The surface this binder covers is helical, with charged side chains interspersed among nonpolar and aromatic ones. It belongs to a bacterial ribbon-helix-helix domain protein, the antitoxin component of a toxin-antitoxin system.

Target sequence: MARIIIEPESASNLRNLVSLAVENQLKIMEFGIAKTRRKLLEMEQKIGMNSRDFYERFQKGELGDDLKFIRWAGECETLERLERDYAELQGMELCS

The binder is a nanobody that meets this surface with its three loops, CDR1, CDR2 and CDR3, and part of its framework.

Starting sequence: DVQLVESGGGLVQAGGSLRLSCAASGFTFSRYIMYWGRQAPGKGREWVSDISTDSRYTYYASSVKGRFTISRDNAKNTLYLQMNNLKPEDTALYYCVKFGLLFTPDPEEVWGQGTQVTVSS

Co-folded model of the target and the binder:
Amino acid sequence: MARIIIEPESASNLRNLVSLAVENQLKIMEFGIAKTRRKLLEMEQKIGMNSRDFYERFQKGELGDDLKFIRWAGECETLERLERDYAELQGMELCS
Amino acid sequence: DVQLVESGGGLVQAGGSLRLSCAASGFTFSRYIMYWGRQAPGKGREWVSDISTDSRYTYYASSVKGRFTISRDNAKNTLYLQMNNLKPEDTALYYCVKFGLLFTPDPEEVWGQGTQVTVSS
């Protein structure tokens, strides 16, 4: 769990502003995650392979370097990074 | 445990309408993006529509835009899909999906059992 500490404790307006900024950032990240997930599902439909299984096999070098696989892996990597950042921010505790 | 129970499917003639519902339980519904997926016979899964946690943002696949409307009622933990002007191409098993992180040690995406929509010509 990540924590952000607001000092002094009496800074309630700053606490509110930071809380709103975090909420807004989470919405932006949700949009990006949803957009990337839609792209992944399209690729899954075309190829017939789950993106999680694909990415594991691609990282092990099992699938070769076809351009479509490189593009698909790029989207998986983008999603993995976005999801990591999203989970960390969503689990953040705003402390005073 | 997360449970997603779809209902409202059935047989309908082309041009008709159906309203799908999804009763959600086992998680804080209002905290998650929800979406409808579908799978036509012999085809892969398709992302149909999604809706943000507060309903401010929606997305529709181009094949359904203008005909389908996604909505949610966070007080009732229910997701909806209003489907108008149905076409034979809309025939599929429709799934309610809890949006979840895909690349984590504990993947959180959950699909319901689905409700069948069959559109006759």
């Amino acid at each position: 769990m990540a924590r952000i500490i607001i000092e002094p404790e009496s800074a309630s307006n700053l606490r509110n502003l930071v809380s709103l900024a975090v909420e807004n950032q989470l919405k932006i990240m949700e949009f990006g995650i949803a957009k990337t997930r839609r792209k992944l599902l399209e690729m899954e439909q075309k190829i017939g392979m789950n993106s999680r299984d694909f990415y594991e096999r691609f990282q092990k070098g099992e699938l070769g370097d076809d351009l479509k696989f490189i593009r698909w892996a790029g989207e998986c990597e983008t999603l993995e990074r976005l999801e990591r950042d999203y989970a960390e921010l969503q689990g953040m505790e705003l402390c005073s | 445990d997360v449970q997603l129970v779809e209902s409202g499917g059935g047989l309908v003639q082309a041009g008709g309408s159906l309203r799908l519902s999804c009763a959600a339980s086992g998680f804080t519904f209002s905290r998650y993006i929800m979406y409808w997926g579908r799978q036509a016979p012999g085809k892969g899964r398709e992302w149909v529509s999604d809706i943000s946690t507060d309903s401010r943002y929606t997305y529709y696949a181009s094949s359904v835009k203008g005909r389908f409307t996604i909505s949610r009622d966070n007080a009732k933990n229910t997701l909806y899909l209003q489907m108008n002007n149905l076409k034979p191409e809309d025939t599929a098993l429709y799934y309610c999906v809890k949006f979840g992180l895909l690349f984590t040690p504990d993947p959180e995406e959950v699909w319901g059992q689905g409700t069948q929509v069959t559109v006759s010509s």

All structures and changes in binding described here are computed predictions, not measurements. Residues are numbered sequentially along each chain, without an antibody numbering scheme. Each step alters the binder and is compared with the parent sequence, the best design up to that point, which is replaced only when a variant ranks higher.

The first substitution, Phe103His in CDR3, reduces predicted binding. The phenylalanine lies against target Arg52, Tyr55, Cys76, Leu79 and Glu80, while its backbone hydrogen-bonds to target Glu83. Histidine keeps a ring but is smaller and more polar, so it probably suits this pocket less well. The variant has no reliable pose in which to check that idea.

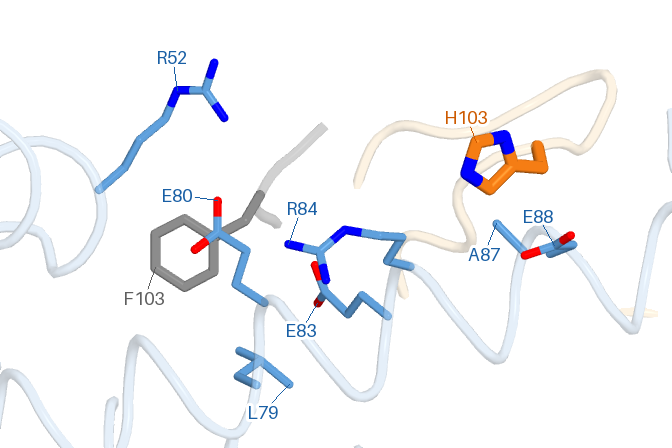
Phe103His laid onto the parent's pose, with the old side chain gray, the new one orange and target residues, including Arg52, Leu79 and Glu83, blue. Dashes in these pictures mark polar contacts in a single prediction; some don't hold up in repeat predictions, and the text doesn't count them.

At the neighbouring position, Leu102Glu ranks far lower. Leucine touches target Arg37 and Leu79, and its backbone hydrogen-bonds to target Arg52 and Glu83. The variant cannot be placed with confidence, but the nearby arginines apparently do not repay the cost of drawing a carboxylate out of water.

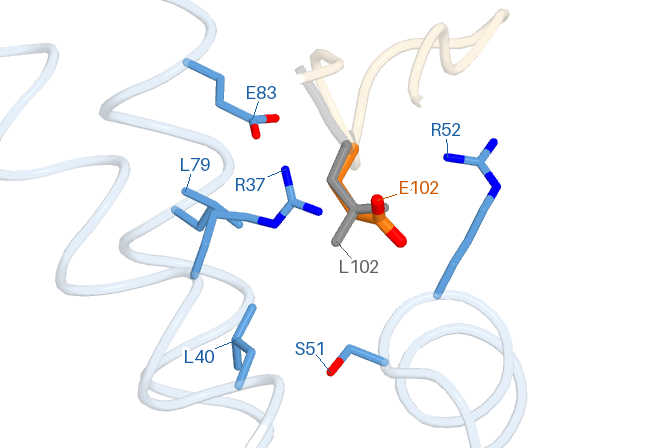
Leu102Glu with target Arg37, Arg52, Leu79 and Glu83.

Leu102Asp also comes out far behind in the prediction, with no dependable pose. Aspartate resembles leucine in shape, which suggests that charge, more than fit, is the difficulty beside target Leu79.

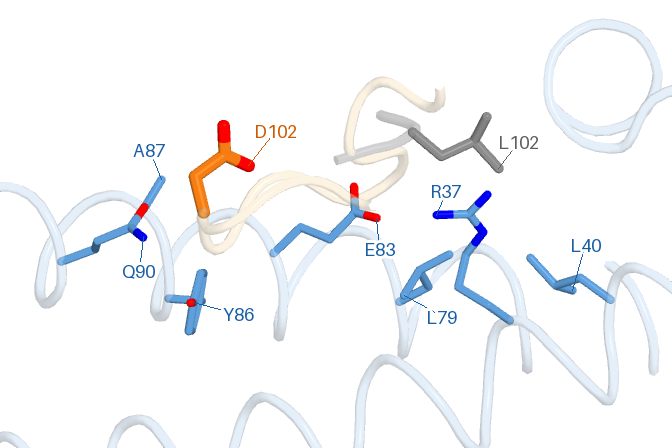
Leu102Asp laid onto the parent's pose, with target Arg37, Leu79 and Glu83.

Leu102Lys is predicted to be damaging, though less so than either acid. Its methylene chain might replace some of leucine's nonpolar contact, but its placement is too uncertain to tell.

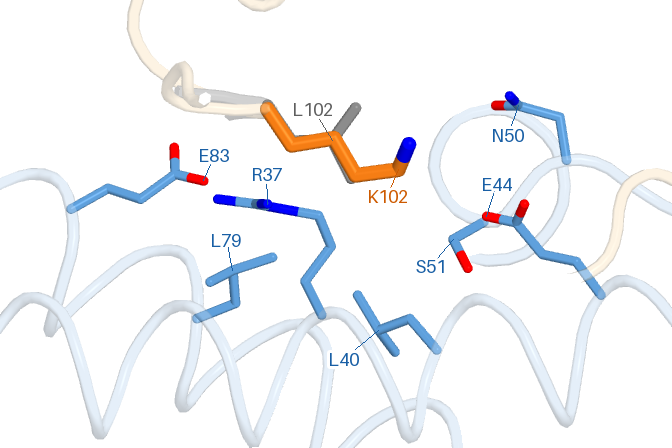
Leu102Lys with target Arg37, Glu44, Leu79 and Glu83.

In CDR2, Tyr59Val leaves predicted binding essentially unchanged. Valine rests against target Arg38 as tyrosine does, so the ring seems dispensable. Elsewhere, binder Tyr57 gains contact with target Phe31, while binder Trp47 loses contact with target Arg37. The parent keeps its tyrosine.

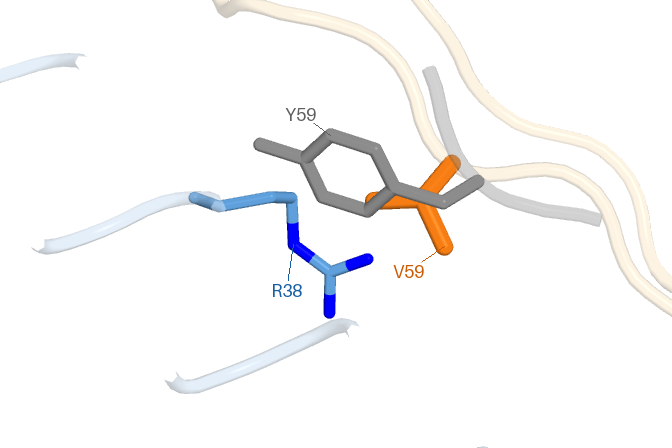
Tyr59Val with target Arg38.

With Phe103Lys, predicted binding is greatly reduced. A flexible, charged chain replaces the flat ring that lies against target Tyr55, Cys76 and Leu79. No trustworthy complex emerges, and the nearby acids of the target apparently offer too little compensation.

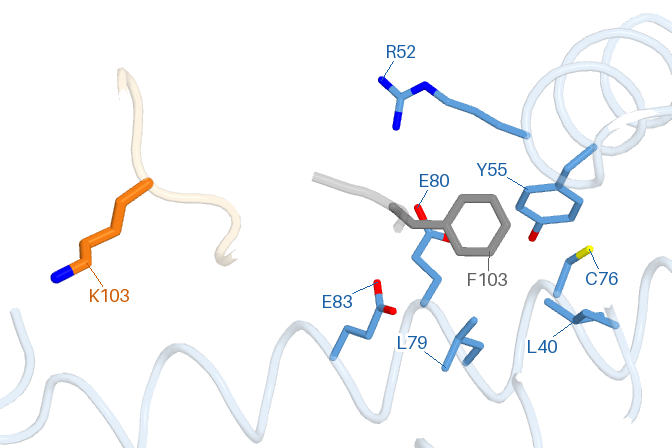
Phe103Lys laid onto the parent's pose, with target Tyr55, Cys76, Leu79 and Glu80.

Leu102Arg ranks far below the parent. Its pose is unresolved, but a bulky positive group near target Arg37 and Arg52 could be repelled. Since both signs of charge fare poorly here, the simplest inference is that the site prefers a nonpolar side chain.

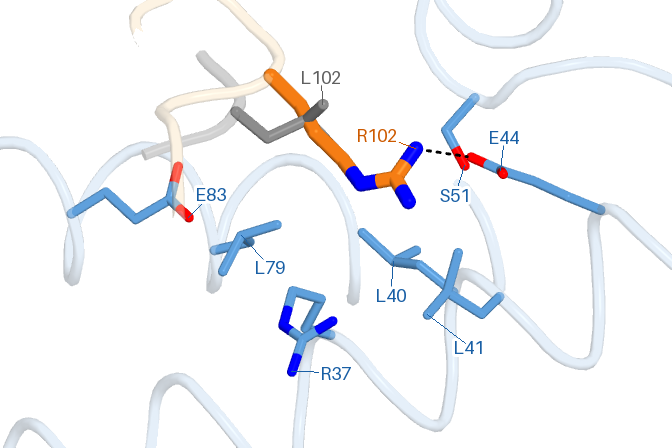
Leu102Arg with target Arg37, Leu40, Glu44 and Leu79.

Further along CDR3, Glu109Tyr comes out behind in the prediction. Glutamate forms a salt bridge with target Arg37, which neutral tyrosine cannot reproduce. That loss is the likely cause, although the variant's own contacts cannot be assigned.

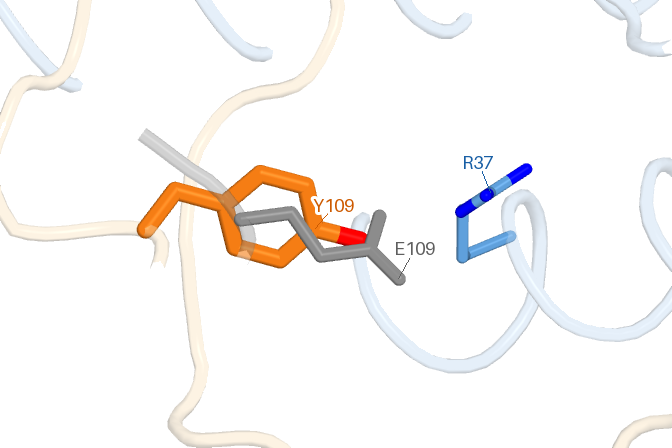
Glu109Tyr with target Arg37.

Phe103Arg is predicted to be severely damaging, and gives no convincing bound arrangement. Arginine ends in a flat group, but one that is charged and well hydrated, probably a poor stand-in for a phenyl ring beside target Arg52 and Leu79.

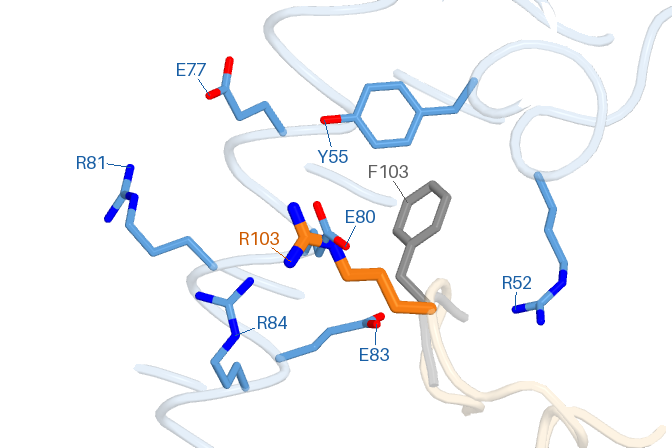
Phe103Arg laid onto the parent's pose, with target Arg52, Tyr55, Glu80 and Glu83.

Leu101Asn is predicted to be tolerated, with no clear gain, and is not carried forward. Both side chains lie against target Glu83. In the variant, binder Thr53 also hydrogen-bonds to target Glu30, and binder Asp54 and Tyr57 settle against target Lys27. This CDR3 position seems less dependent on nonpolar character than the two that follow it.

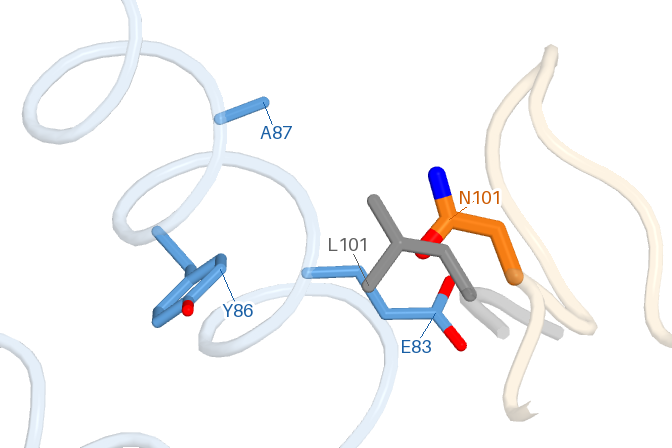
Leu101Asn with target Glu83, Tyr86 and Ala87.

Asp50Gly, in CDR2, sharply reduces predicted binding. It removes the carboxylate that forms a salt bridge with target Arg38, and the binder no longer docks reliably. The ion pair probably matters, though glycine may also loosen the backbone.

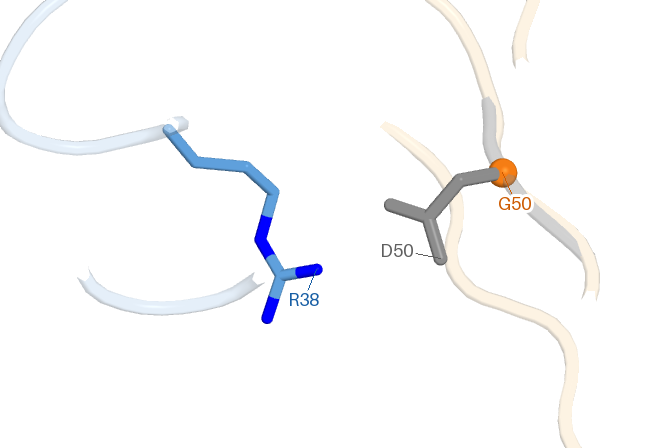
Asp50Gly laid onto the parent's pose, with target Arg38.

Thr53Asn ranks about level with the parent, which is retained. Threonine hydrogen-bonds to target Lys27, whereas asparagine only grazes it, so that bond appears to contribute little. Meanwhile, binder Leu101 reaches target Tyr86, and binder Phe99 leaves target Ala34.

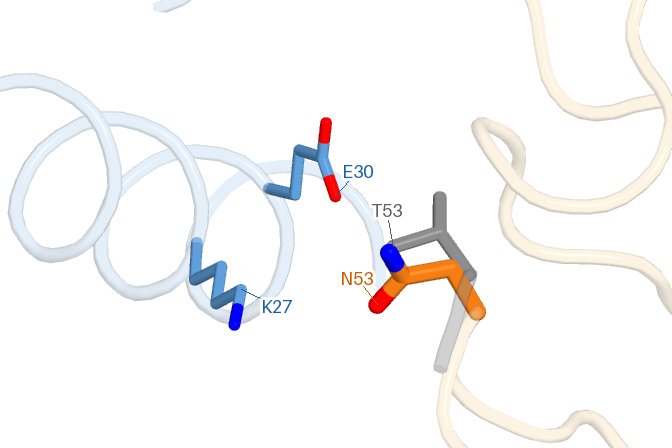
Thr53Asn with target Lys27 and Glu30.

In CDR1, Ile33Arg falls far behind in the prediction. The isoleucine sits against target Glu30, so arginine could in principle form a salt bridge, yet no credible pose results. There may be too little room for the longer chain: a nearby opposite charge does not guarantee a usable geometry.

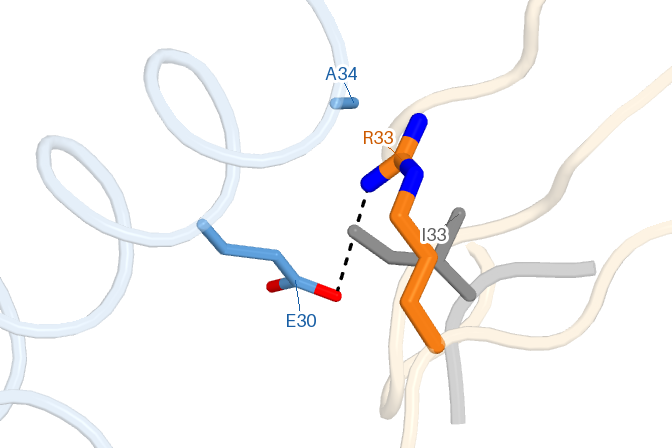
Ile33Arg with target Glu30 and Ala34.

Leu102Phe improves predicted binding and enters the parent sequence. Phenylalanine keeps the backbone hydrogen bonds to target Arg52 and Glu83 and the contacts with target Arg37 and Leu79, and extends its packing to target Ser51 and Arg52. A larger uncharged side chain plausibly fills the site more fully. Elsewhere, binder Phe99 meets target Glu30 and binder Leu101 meets target Tyr86, while binder Gly100 loses its backbone hydrogen bond to target Arg37.

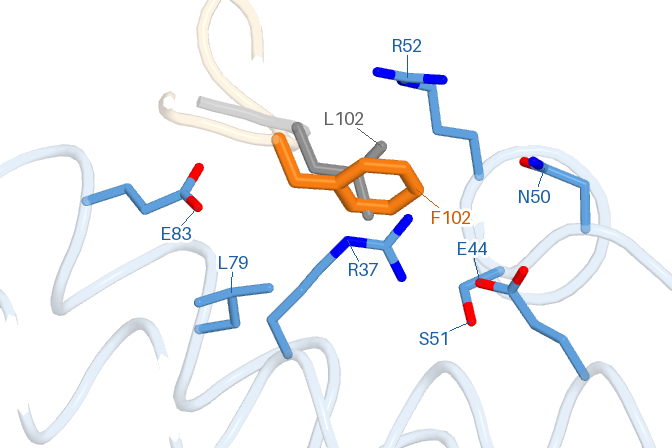
Leu102Phe with target Arg37, Ser51, Arg52 and Leu79.

On this new parent, Phe99Leu is predicted to be advantageous and is also kept. The ring at this CDR3 position touches target Glu30 and Ile33, whereas leucine lies against target Arg37. Binder Thr53 gains hydrogen bonds to target Lys27 and Glu30, and framework Arg45 gains a backbone hydrogen bond to target Gln45. The smaller side chain may let the rest of the binder seat more closely.

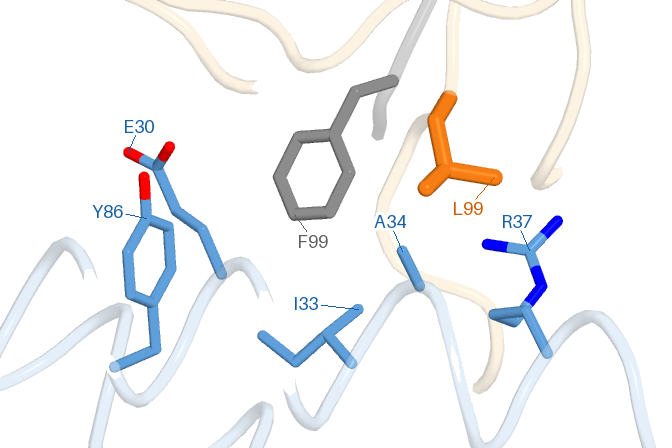
Phe99Leu with target Glu30, Ile33 and Arg37.

The next step combines Asp54Arg with Phe102Leu; the pair ranks higher, and both are carried forward. In CDR2, the aspartate touches target Lys27 but sits near the like charge of target Glu23, whereas arginine forms a salt bridge with that glutamate. The restored Leu102 keeps the backbone hydrogen bonds and the contact with target Leu79, but gives up the ring's packing against target Arg37, Leu40, Ser51 and Arg52.

Elsewhere, binder Arg31 gains a backbone hydrogen bond to target Gln90, binder Ile33 meets the target's own Ile33, and binder Ser52 meets target Glu30. Binder Thr53 loses its bond to target Lys27. Turning repulsion into attraction is a plausible explanation, but neither substitution is tested alone on this parent, so the credit belongs to the pair.

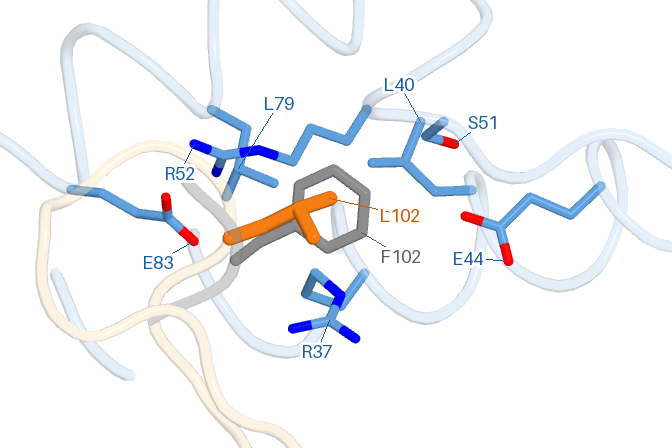
Phe102Leu with target Arg37, Arg52, Leu79 and Glu83.

Thr53His reduces predicted binding. Threonine hydrogen-bonds to target Glu30 through both backbone and side chain, whereas histidine only leans on target Glu30, Ile33 and Tyr86, and the binder shifts. Binder Arg31 loses its hold on target Gln90, and binder Ile33 trades target Glu30 for Ala34 and Arg37. A new hydrogen bond from binder Ser52 to target Glu30 apparently does not make up the difference.

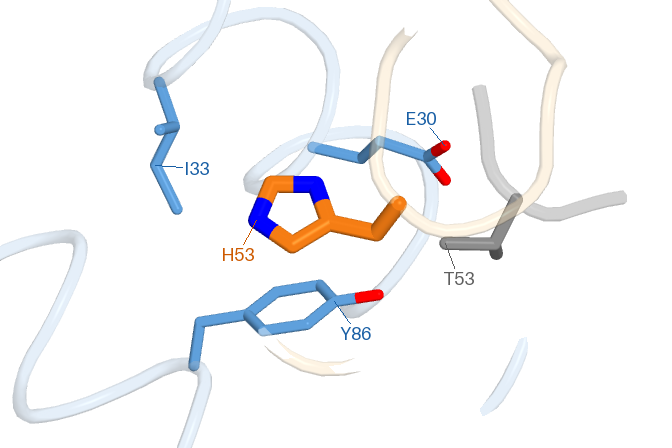
Thr53His with target Glu30, Ile33 and Tyr86.

Together, Tyr57Phe and Leu102Phe come out behind in the prediction. Binder Phe57 keeps tyrosine's contacts with target Lys27 and Phe31 and adds Glu30, while binder Phe102 again spreads over target Arg37, Leu40, Ser51 and Arg52. Framework Arg45 gains a salt bridge to target Glu44. However, binder Ile33, Ser52 and Phe103 lose contact with target Ile33, Glu30 and Arg52, respectively. The missing hydroxyl may matter, or the larger residue at 102 may suit this parent less well than the earlier one; the contacts do not decide.

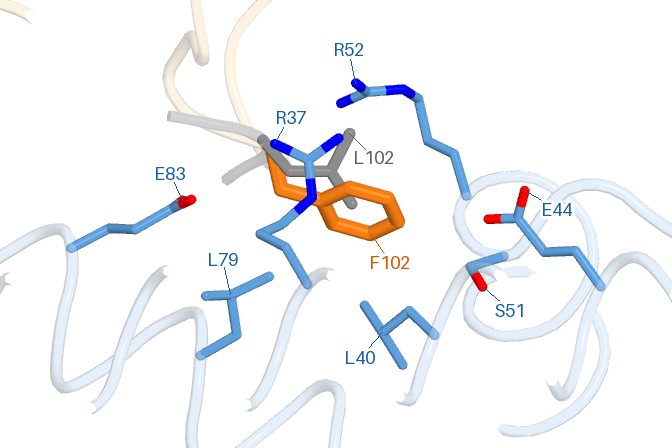
Leu102Phe with target Arg37, Leu40, Ser51 and Arg52.

Phe103Val ranks far lower than the parent and yields no reliable pose. Valine is nonpolar but probably too short to span the pocket lined by target Tyr55, Cys76 and Leu79. Hydrophobicity alone therefore seems insufficient here.

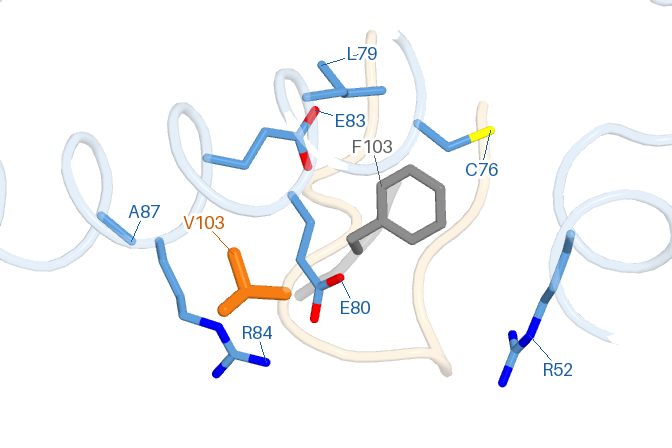
Phe103Val with target Arg52, Cys76, Leu79 and Glu80.

The best design overall carries Asp54Arg and Phe99Leu, with position 102 returned to leucine. It ranks far above the start in predicted binding, and its interface is modelled with moderate confidence.

Final sequence: DVQLVESGGGLVQAGGSLRLSCAASGFTFSRYIMYWGRQAPGKGREWVSDISTRSRYTYYASSVKGRFTISRDNAKNTLYLQMNNLKPEDTALYYCVKLGLLFTPDPEEVWGQGTQVTVSS

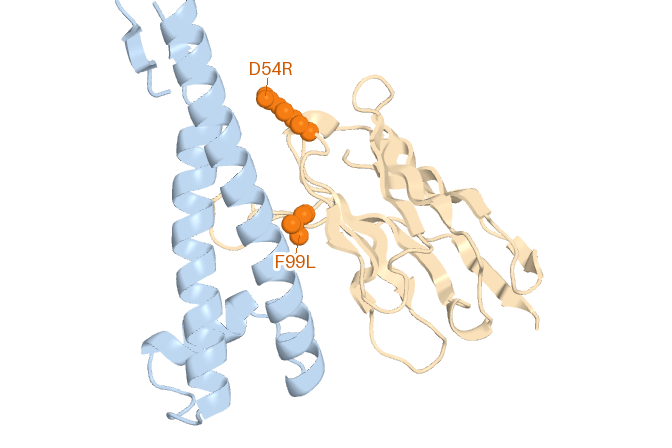
The whole final complex, with the target pale blue, the binder pale orange and the side chains that differ from the start as orange spheres.

Against this target, the predictions favor a nonpolar CDR3 anchor supported by matched charges. Binder position 103 does best with phenylalanine, ahead of every smaller or more polar replacement tried. Position 102 takes leucine or, in some backgrounds, phenylalanine, with its backbone bonded to target Arg52 and Glu83. Leucine is preferred to phenylalanine at 99 in the background tested. Around this anchor, the favored design pairs binder Asp50 with target Arg38, binder Glu109 with target Arg37, and binder Arg54 with target Glu23, although the last is supported only by a combined step.

Binder positions 59 and 101 appear more permissive, and 53 accepts threonine or asparagine. The predictions argue against charge at 102, basic or small residues at 103, arginine in place of the compact isoleucine at 33, histidine at 53, and loss of the acids at 50 and 109 that face the target's arginines.